Substitutions in a minibinder designed against YycF

The target was the transcriptional regulatory protein YycF from Planctomycetaceae.

Target sequence: MSGSKRILLVDDDTDILHATTMRLSVAGFETSTAHDGMEAAAAVIAEQPDAIVMDVRMPYKDGLTILDELKKESNTRQIPIVMLSASLIDKERALDAGASYFLTKPYEGHKLVEAVNAAIDDSATLSEAMCVHVATENIESEVQV

Starting minibinder: SKKLKKILKKLLKEYDEIVEEYGKGTEEYYKKMNKVIEAIKKEDKSFYYRLQRMIKHFGLDETMIFLRFLLKEIEEEEQ

Structure prediction before any mutation:
């Protein structure tokens, strides 16, 4: 297995990005950060992350809007996205728009690591079986290709 | 940075004492921690609001784990 997986973290809060970077780095991931949708789009192009972790509530353009944009583009729609939100109201829309997982705040650090690993693994599995529509279902997540 | 270091040391010490005396997840634990956190507002209002955002994002115990790591980073930078 060559190289660490790269995770892009999208959140407008510098303290949150720092703490989340720490957790993912300890788990063996490489990380990059973006404070908004413009930075996120640039980072996706420059780094081609293996997964994105994105907060729903951000100033100017919320994470659900960014999720919609990323899933519309053929260059980025394959990248699994884990959404973070304080509100269950966002869950159905996030999953319908193509989020791989949705985590409700507050969340334990190991749950984030588990969700990221699962998102990457599910994306690889669905890519291999794209001629066969088989998905491992869990009521709180949907995997889309 | 010196002020933040002092606040972190005091907060983490009080957290450890409260956990030892009451145990995590009890009513007393949450009541005592709330008092400790609210007292920080008088010492550093900016840090208080940053701390509250982190607690909403990660929860109380996970936030304390990060703050202990942050304190180590601050102490390492002084060397």
């Amino acid at each position: 297995m060559s190289g660490s997986k790269r995770i892009l973290l999208v959140d407008d809060d510098t303290d949150i990005l720092h703490a989340t970077t720490m957790r993912l780095s300890v788990a063996g991931f490489e990380t990059s950060t973006a404070h908004d949708g413009m930075e996120a789009a640039a980072a996706v192009i420059a780094e081609q992350p293996d997964a994105i972790v994105m907060d729903v509530r951000m100033p100017y353009k919320d994470g659900l809007t960014i999720l919609d944009e990323l899933k519309k583009e053929s260059n980025t729609r394959q990248i699994p996205i884990v959404m973070l939100s304080a509100s269950l109201i966002d869950k159905e829309r996030a999953l319908d728009a193509g989020a791989s997982y949705f985590l409700t705040k507050p969340y334990e650090g190991h749950k984030l690591v588990e969700a990221v690993n699962a998102a990457i693994d599910d994306s690889a599995t669905l890519s291999e079986a794209m001629c066969v529509h088989v998905a491992t279902e869990n009521i709180e997540s949907e995997v889309q290709v | 940075s010196k002020k933040l270091k002092k606040i972190l040391k005091k907060l983490l010490k009080e957290y450890d004492e409260i956990v030892e005396e009451y145990g995590k997840g009890t009513e007393e634990y949450y009541k005592k921690m709330n008092k400790v956190i609210e007292a920080i507002k008088k010492e550093d209002k900016s840090f208080y609001y940053r701390l509250q955002r982190m607690i909403k994002h990660f929860g109380l115990d996970e936030t304390m784990i990060f703050l202990r790591f942050l304190l180590k980073e601050i102490e390492e930078e002084e060397q």

All structures and effects on binding were computational predictions, and none was measured.

1. If M54Y+F58Q were introduced into the starting design, binding would be expected to suffer greatly. Both positions lay in binder helix 3, where M54 had rested against target D15 and F58 against target I16, A19 and Y107. The variant could not be placed reliably on the target, so its contacts were unknown, and the pair alone did not show which substitution was responsible.

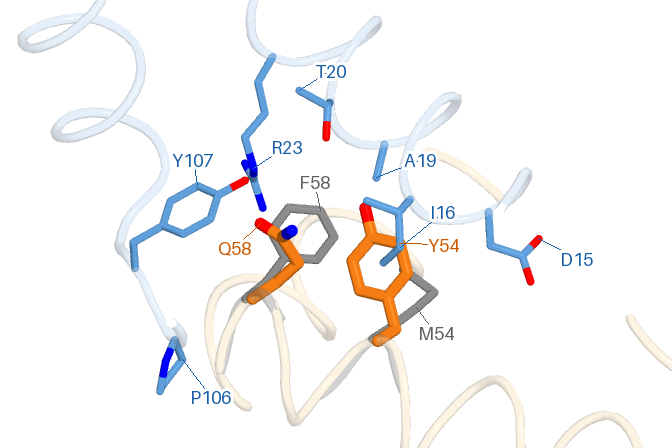
M54Y+F58Q overlaid on the earlier pose, with old side chains in gray, new ones in orange, and target residues including D15, I16, A19 and Y107 in blue. The close-ups each come from a single predicted structure, whose polar contacts are dashed; a bond that most other predictions lack is treated as absent in the text.

2. Assessed alone, F58Q was predicted to fall far short of the running best, still the starting design. This substitution was enough to leave the binding mode uncertain. A polar amide was probably a poor replacement for an aromatic ring on the largely nonpolar patch formed by target I16, A19 and Y107.

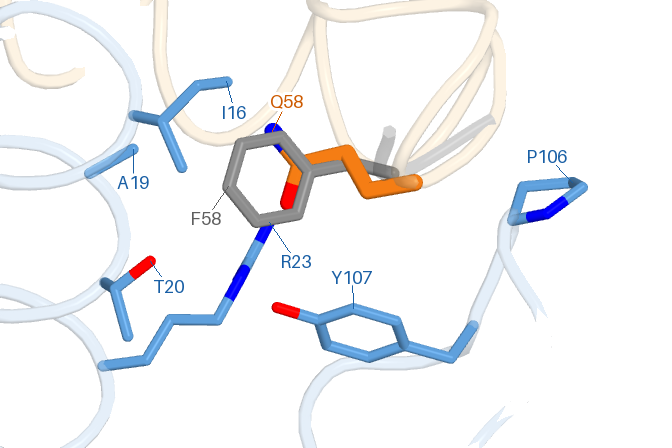
F58Q overlaid on the earlier pose, near target I16, A19 and Y107.

3. For E62L+F66L, the computed verdict was a large loss. In binder helix 4, E62 had formed a salt bridge with target R23, while F66 had covered target H18, A19 and M22. No dependable complex emerged. Leucine offers neither a charge nor a broad ring, and either absence could have mattered.

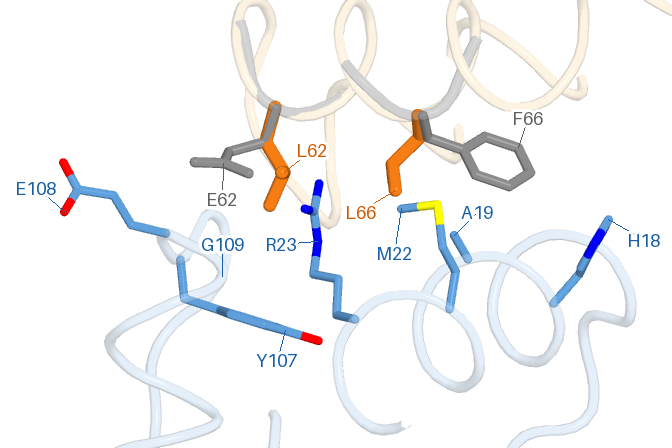
E62L+F66L overlaid on the earlier pose, near target H18, A19, M22 and R23.

4. With F58R, predicted binding was severely compromised. Arginine is long enough to span the space of a phenylalanine, but its charged end is costly to bury against residues such as target I16 and A19. That mismatch was a plausible cause, although the modelled complex was too uncertain to confirm it.

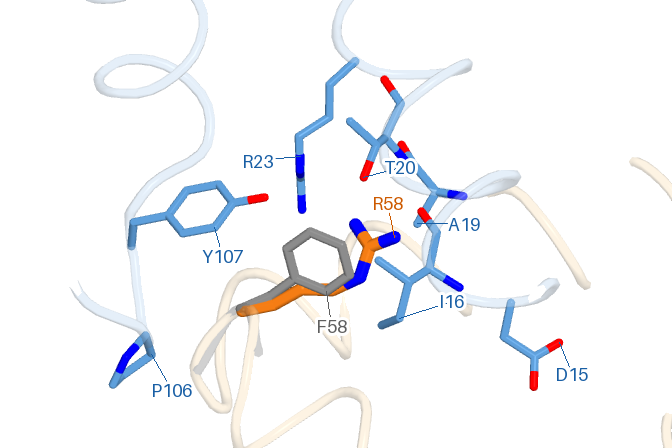
F58R overlaid on the earlier pose, near target I16, A19, R23 and Y107.

5. On assessment, H57D+F69V greatly underperformed the running best in the prediction. Binder H57 had lain against target I16, K105 and Y107, hydrogen bonding to the latter two, and binder F69 had touched target M22. Both replacements were smaller and may have left these surfaces uncovered, but there was no trustworthy arrangement to inspect.

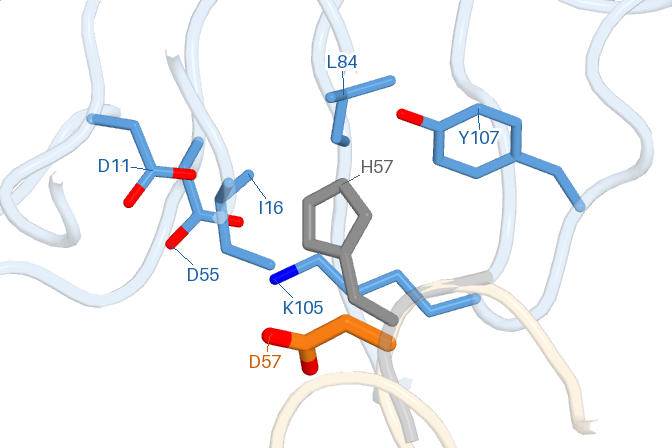
H57D overlaid on the earlier pose, near target D11, I16, K105 and Y107.

6. The verdict on F58N+F66Y was a large predicted loss, with no reliable position for the binder. Asparagine, like glutamine, put a polar amide where a ring had met target I16, A19 and Y107. That could have accounted for the result, so the variant said little about tyrosine at binder position 66.

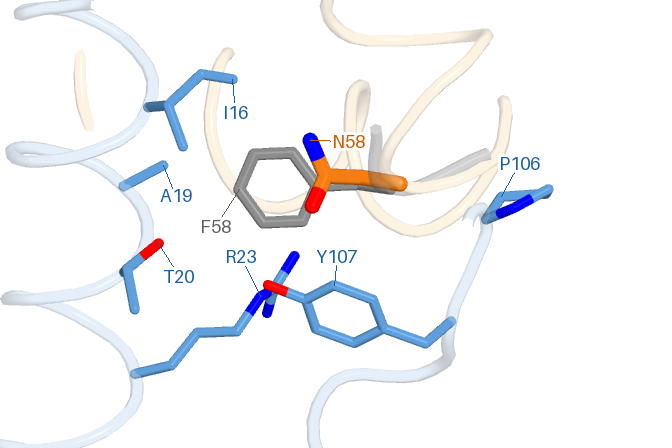
F58N overlaid on the earlier pose, near target I16, A19 and Y107.

7. If E62S+E73N were made, binding would be expected to weaken sharply. The pair removed two negative charges from helix 4: E62 had paired with target R23, and E73 had hydrogen bonded to target H18. Shorter, neutral side chains might have failed to reach those partners, though the new contacts could not be established. The starting design remained the running best.

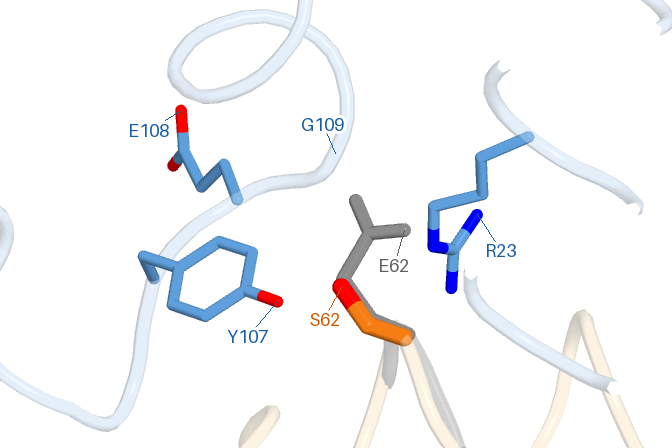
E62S overlaid on the earlier pose, near target R23, E108 and G109.

8. When G59D+I65F was assessed, it was predicted to outperform the running best, and both substitutions were carried forward. Binder I65 had made no consistent contact, whereas F65 lay against target R23, whose flat guanidinium group and long carbon chain can suit an aromatic ring. In the binder loop, G59 had only grazed target P106; D59 touched target E108, bringing two negative charges close together. Binder E62 also gained contact with target G109.

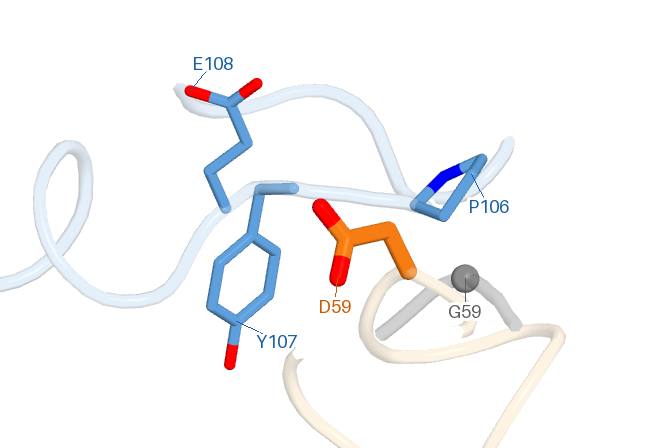
G59D beside target P106, Y107 and E108.

9. For D59G, the computed verdict was a gain. Restoring glycine gave up the contact with target E108 and that of binder E62 with target G109, but probably relieved repulsion between the acidic side chains. This variant became the running best. It differed from the start only by I65F, which isolated that substitution as the helpful member of the preceding pair.

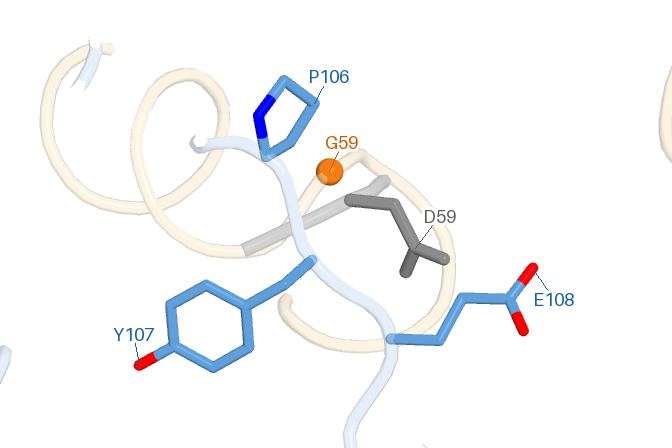
D59G beside target P106, Y107 and E108.

10. With M54L+F66Y, predicted binding improved, and both substitutions joined I65F in the running best. Binder L54 kept the contact with target D15 and also reached target I16, a suitable partner for a branched hydrocarbon. Binder Y66 preserved the ring's contacts with target H18, A19 and M22 while adding a hydrogen bond to H18. Each thus added an interaction without surrendering one, but their contributions were not separated.

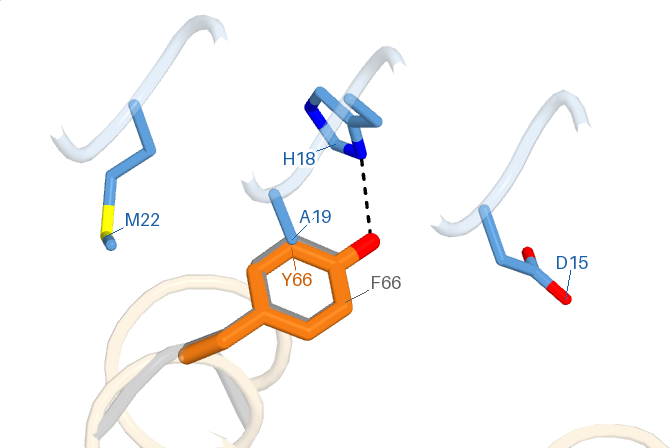
F66Y beside target D15, H18, A19 and M22.

11. Assessed next, F58V underperformed the running best in the prediction. Binder F58 had spanned target I16, A19, T20 and Y107, whereas valine reached only Y107. A regained hydrogen bond from binder H57 to target K105 did not make up the difference. Nonpolar character alone therefore seemed insufficient here: the side chain also needed the size to cover the patch.

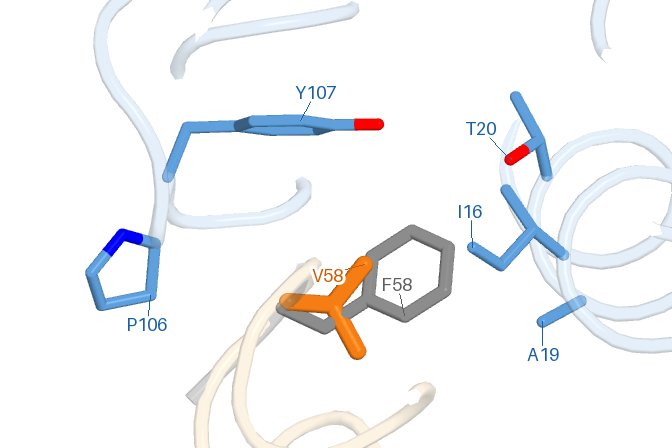
F58V beside target I16, A19, T20 and Y107.

12. The verdict on Y66Q+E73Q was a large predicted loss. Binder Q66 touched target A19 and hydrogen bonded to its backbone, but lost the ring's contacts with target H18 and M22. Binder Q73 only brushed H18. Neither position still hydrogen bonded to that histidine, which, together with the reduced packing, probably explained the decline.

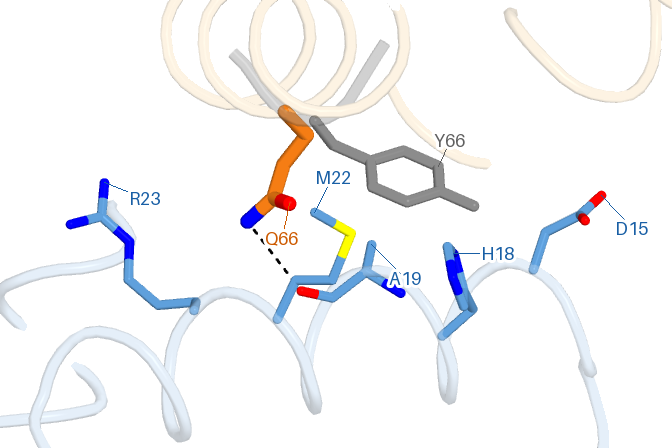
Y66Q beside target H18, A19 and M22.

13. If R50A were made, binding would be expected to deteriorate greatly. Binder R50, in helix 3, had formed a salt bridge with target D15. With the side chain cut back to a methyl group, the binder could no longer be positioned with confidence. This single substitution suggested that the charge pair was an important anchor.

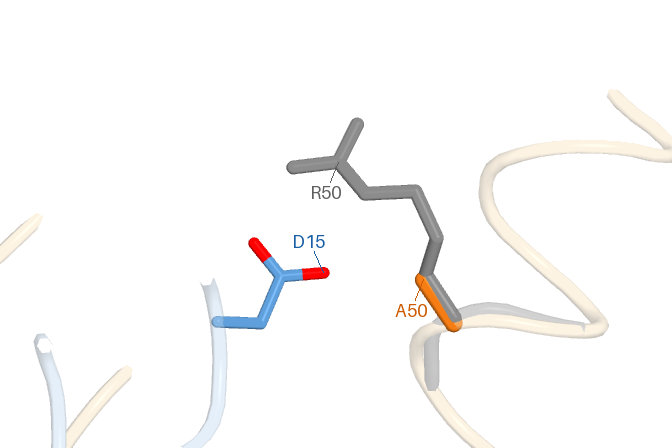
R50A overlaid on the earlier pose, near target D15.

14. On assessment, E62D+Y66V was predicted to perform far below the running best. The shorter D62 lost the salt bridge to target R23, instead touching target E108 and hydrogen bonding to the backbone of target G109. Binder V66 retained only target A19. The disturbance also spread: binder F58 lost target I16 and binder F69 lost target M22, although binder L70 picked up M22. Keeping the charge at position 62 had not preserved its partner, but the cost could not be divided between the substitutions.

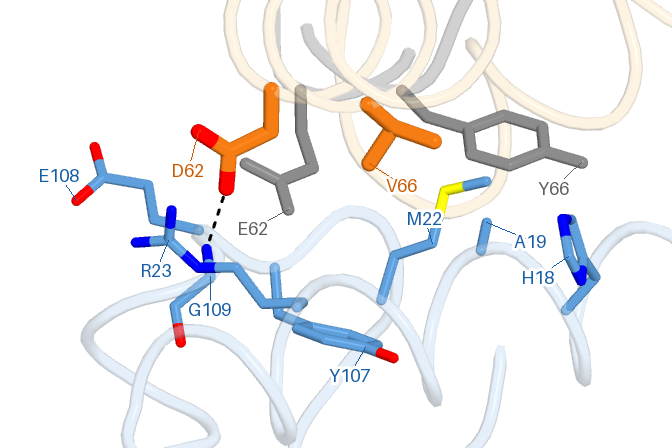
E62D+Y66V beside target H18, A19, M22, R23, E108 and G109.

15. For F65D, the computed verdict was neutral, and the running best kept F65. Aspartate made no persistent target contact, while binder F58 now touched target R23 and may have compensated for the missing ring. The contacts did not fully explain why phenylalanine had helped earlier yet was dispensable in this background.

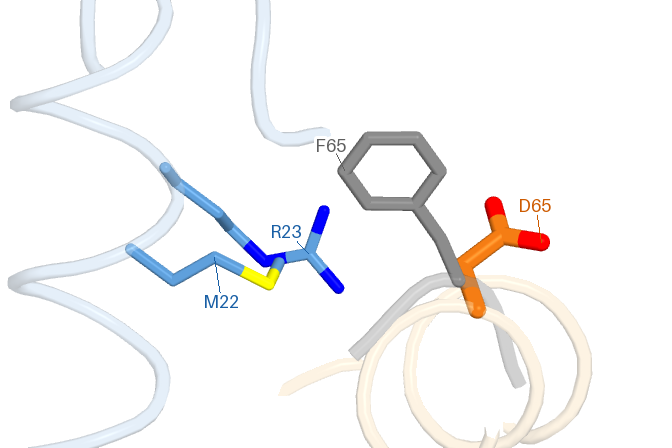
F65D beside target M22 and R23.

16. With H57D+E73L, predicted binding was compromised. Binder D57 still touched target I16 and K105, formed a salt bridge with K105, and made a hydrogen bond between its backbone and that of target Y107. However, it no longer packed against Y107 and sat near the like charge of target D11. Binder L73 lost the hydrogen bond to target H18. These costs apparently outweighed the new salt bridge, and neither substitution was kept.

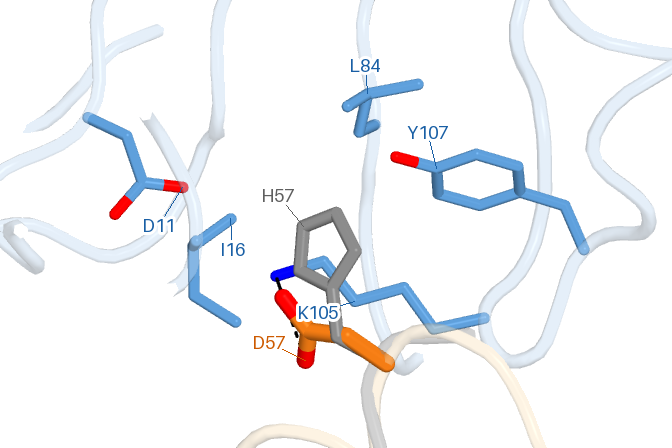
H57D beside target D11, I16, K105 and Y107.

The best design overall was variant 10, which carried M54L+I65F+F66Y. It had a confidently modelled interface and was predicted to bind far better than the start.

Final sequence: SKKLKKILKKLLKEYDEIVEEYGKGTEEYYKKMNKVIEAIKKEDKSFYYRLQRLIKHFGLDETMFYLRFLLKEIEEEEQ

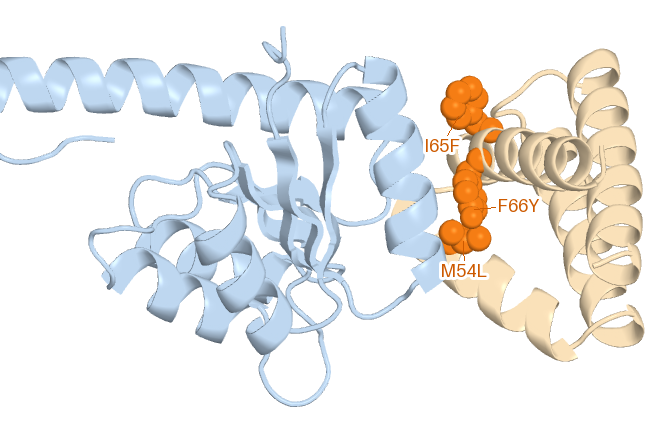
The whole final complex, with the target in pale blue, the binder in pale orange, and the side chains that differ from the start as orange spheres.

Against this target, the predictions favored a nonpolar center flanked by complementary charges. Binder position 58 did best with a large aromatic side chain over target I16, A19, T20 and Y107. Leucine at 54 and tyrosine at 66 were favored as a pair, the first reaching target I16 and the second covering target H18, A19 and M22 while hydrogen bonding to H18. Phenylalanine at 65, beside target R23, was preferred to isoleucine, although aspartate served about as well as phenylalanine in the final background.

Around that center, the predictions favored arginine at binder position 50, opposite target D15. Paired substitutions gave less direct support for keeping binder E62 against target R23, binder H57 against target K105 and Y107, binder F69 against target M22, and binder E73 within reach of target H18. Binder R53 formed a salt bridge with target D13 but was never varied. The choices to avoid, by the same predictions, were small, polar or charged residues at 58 and removal of the arginine at 50, and probably also loss of the ring at 66 and acidic residues at 57 or 59, close to target D11 and E108.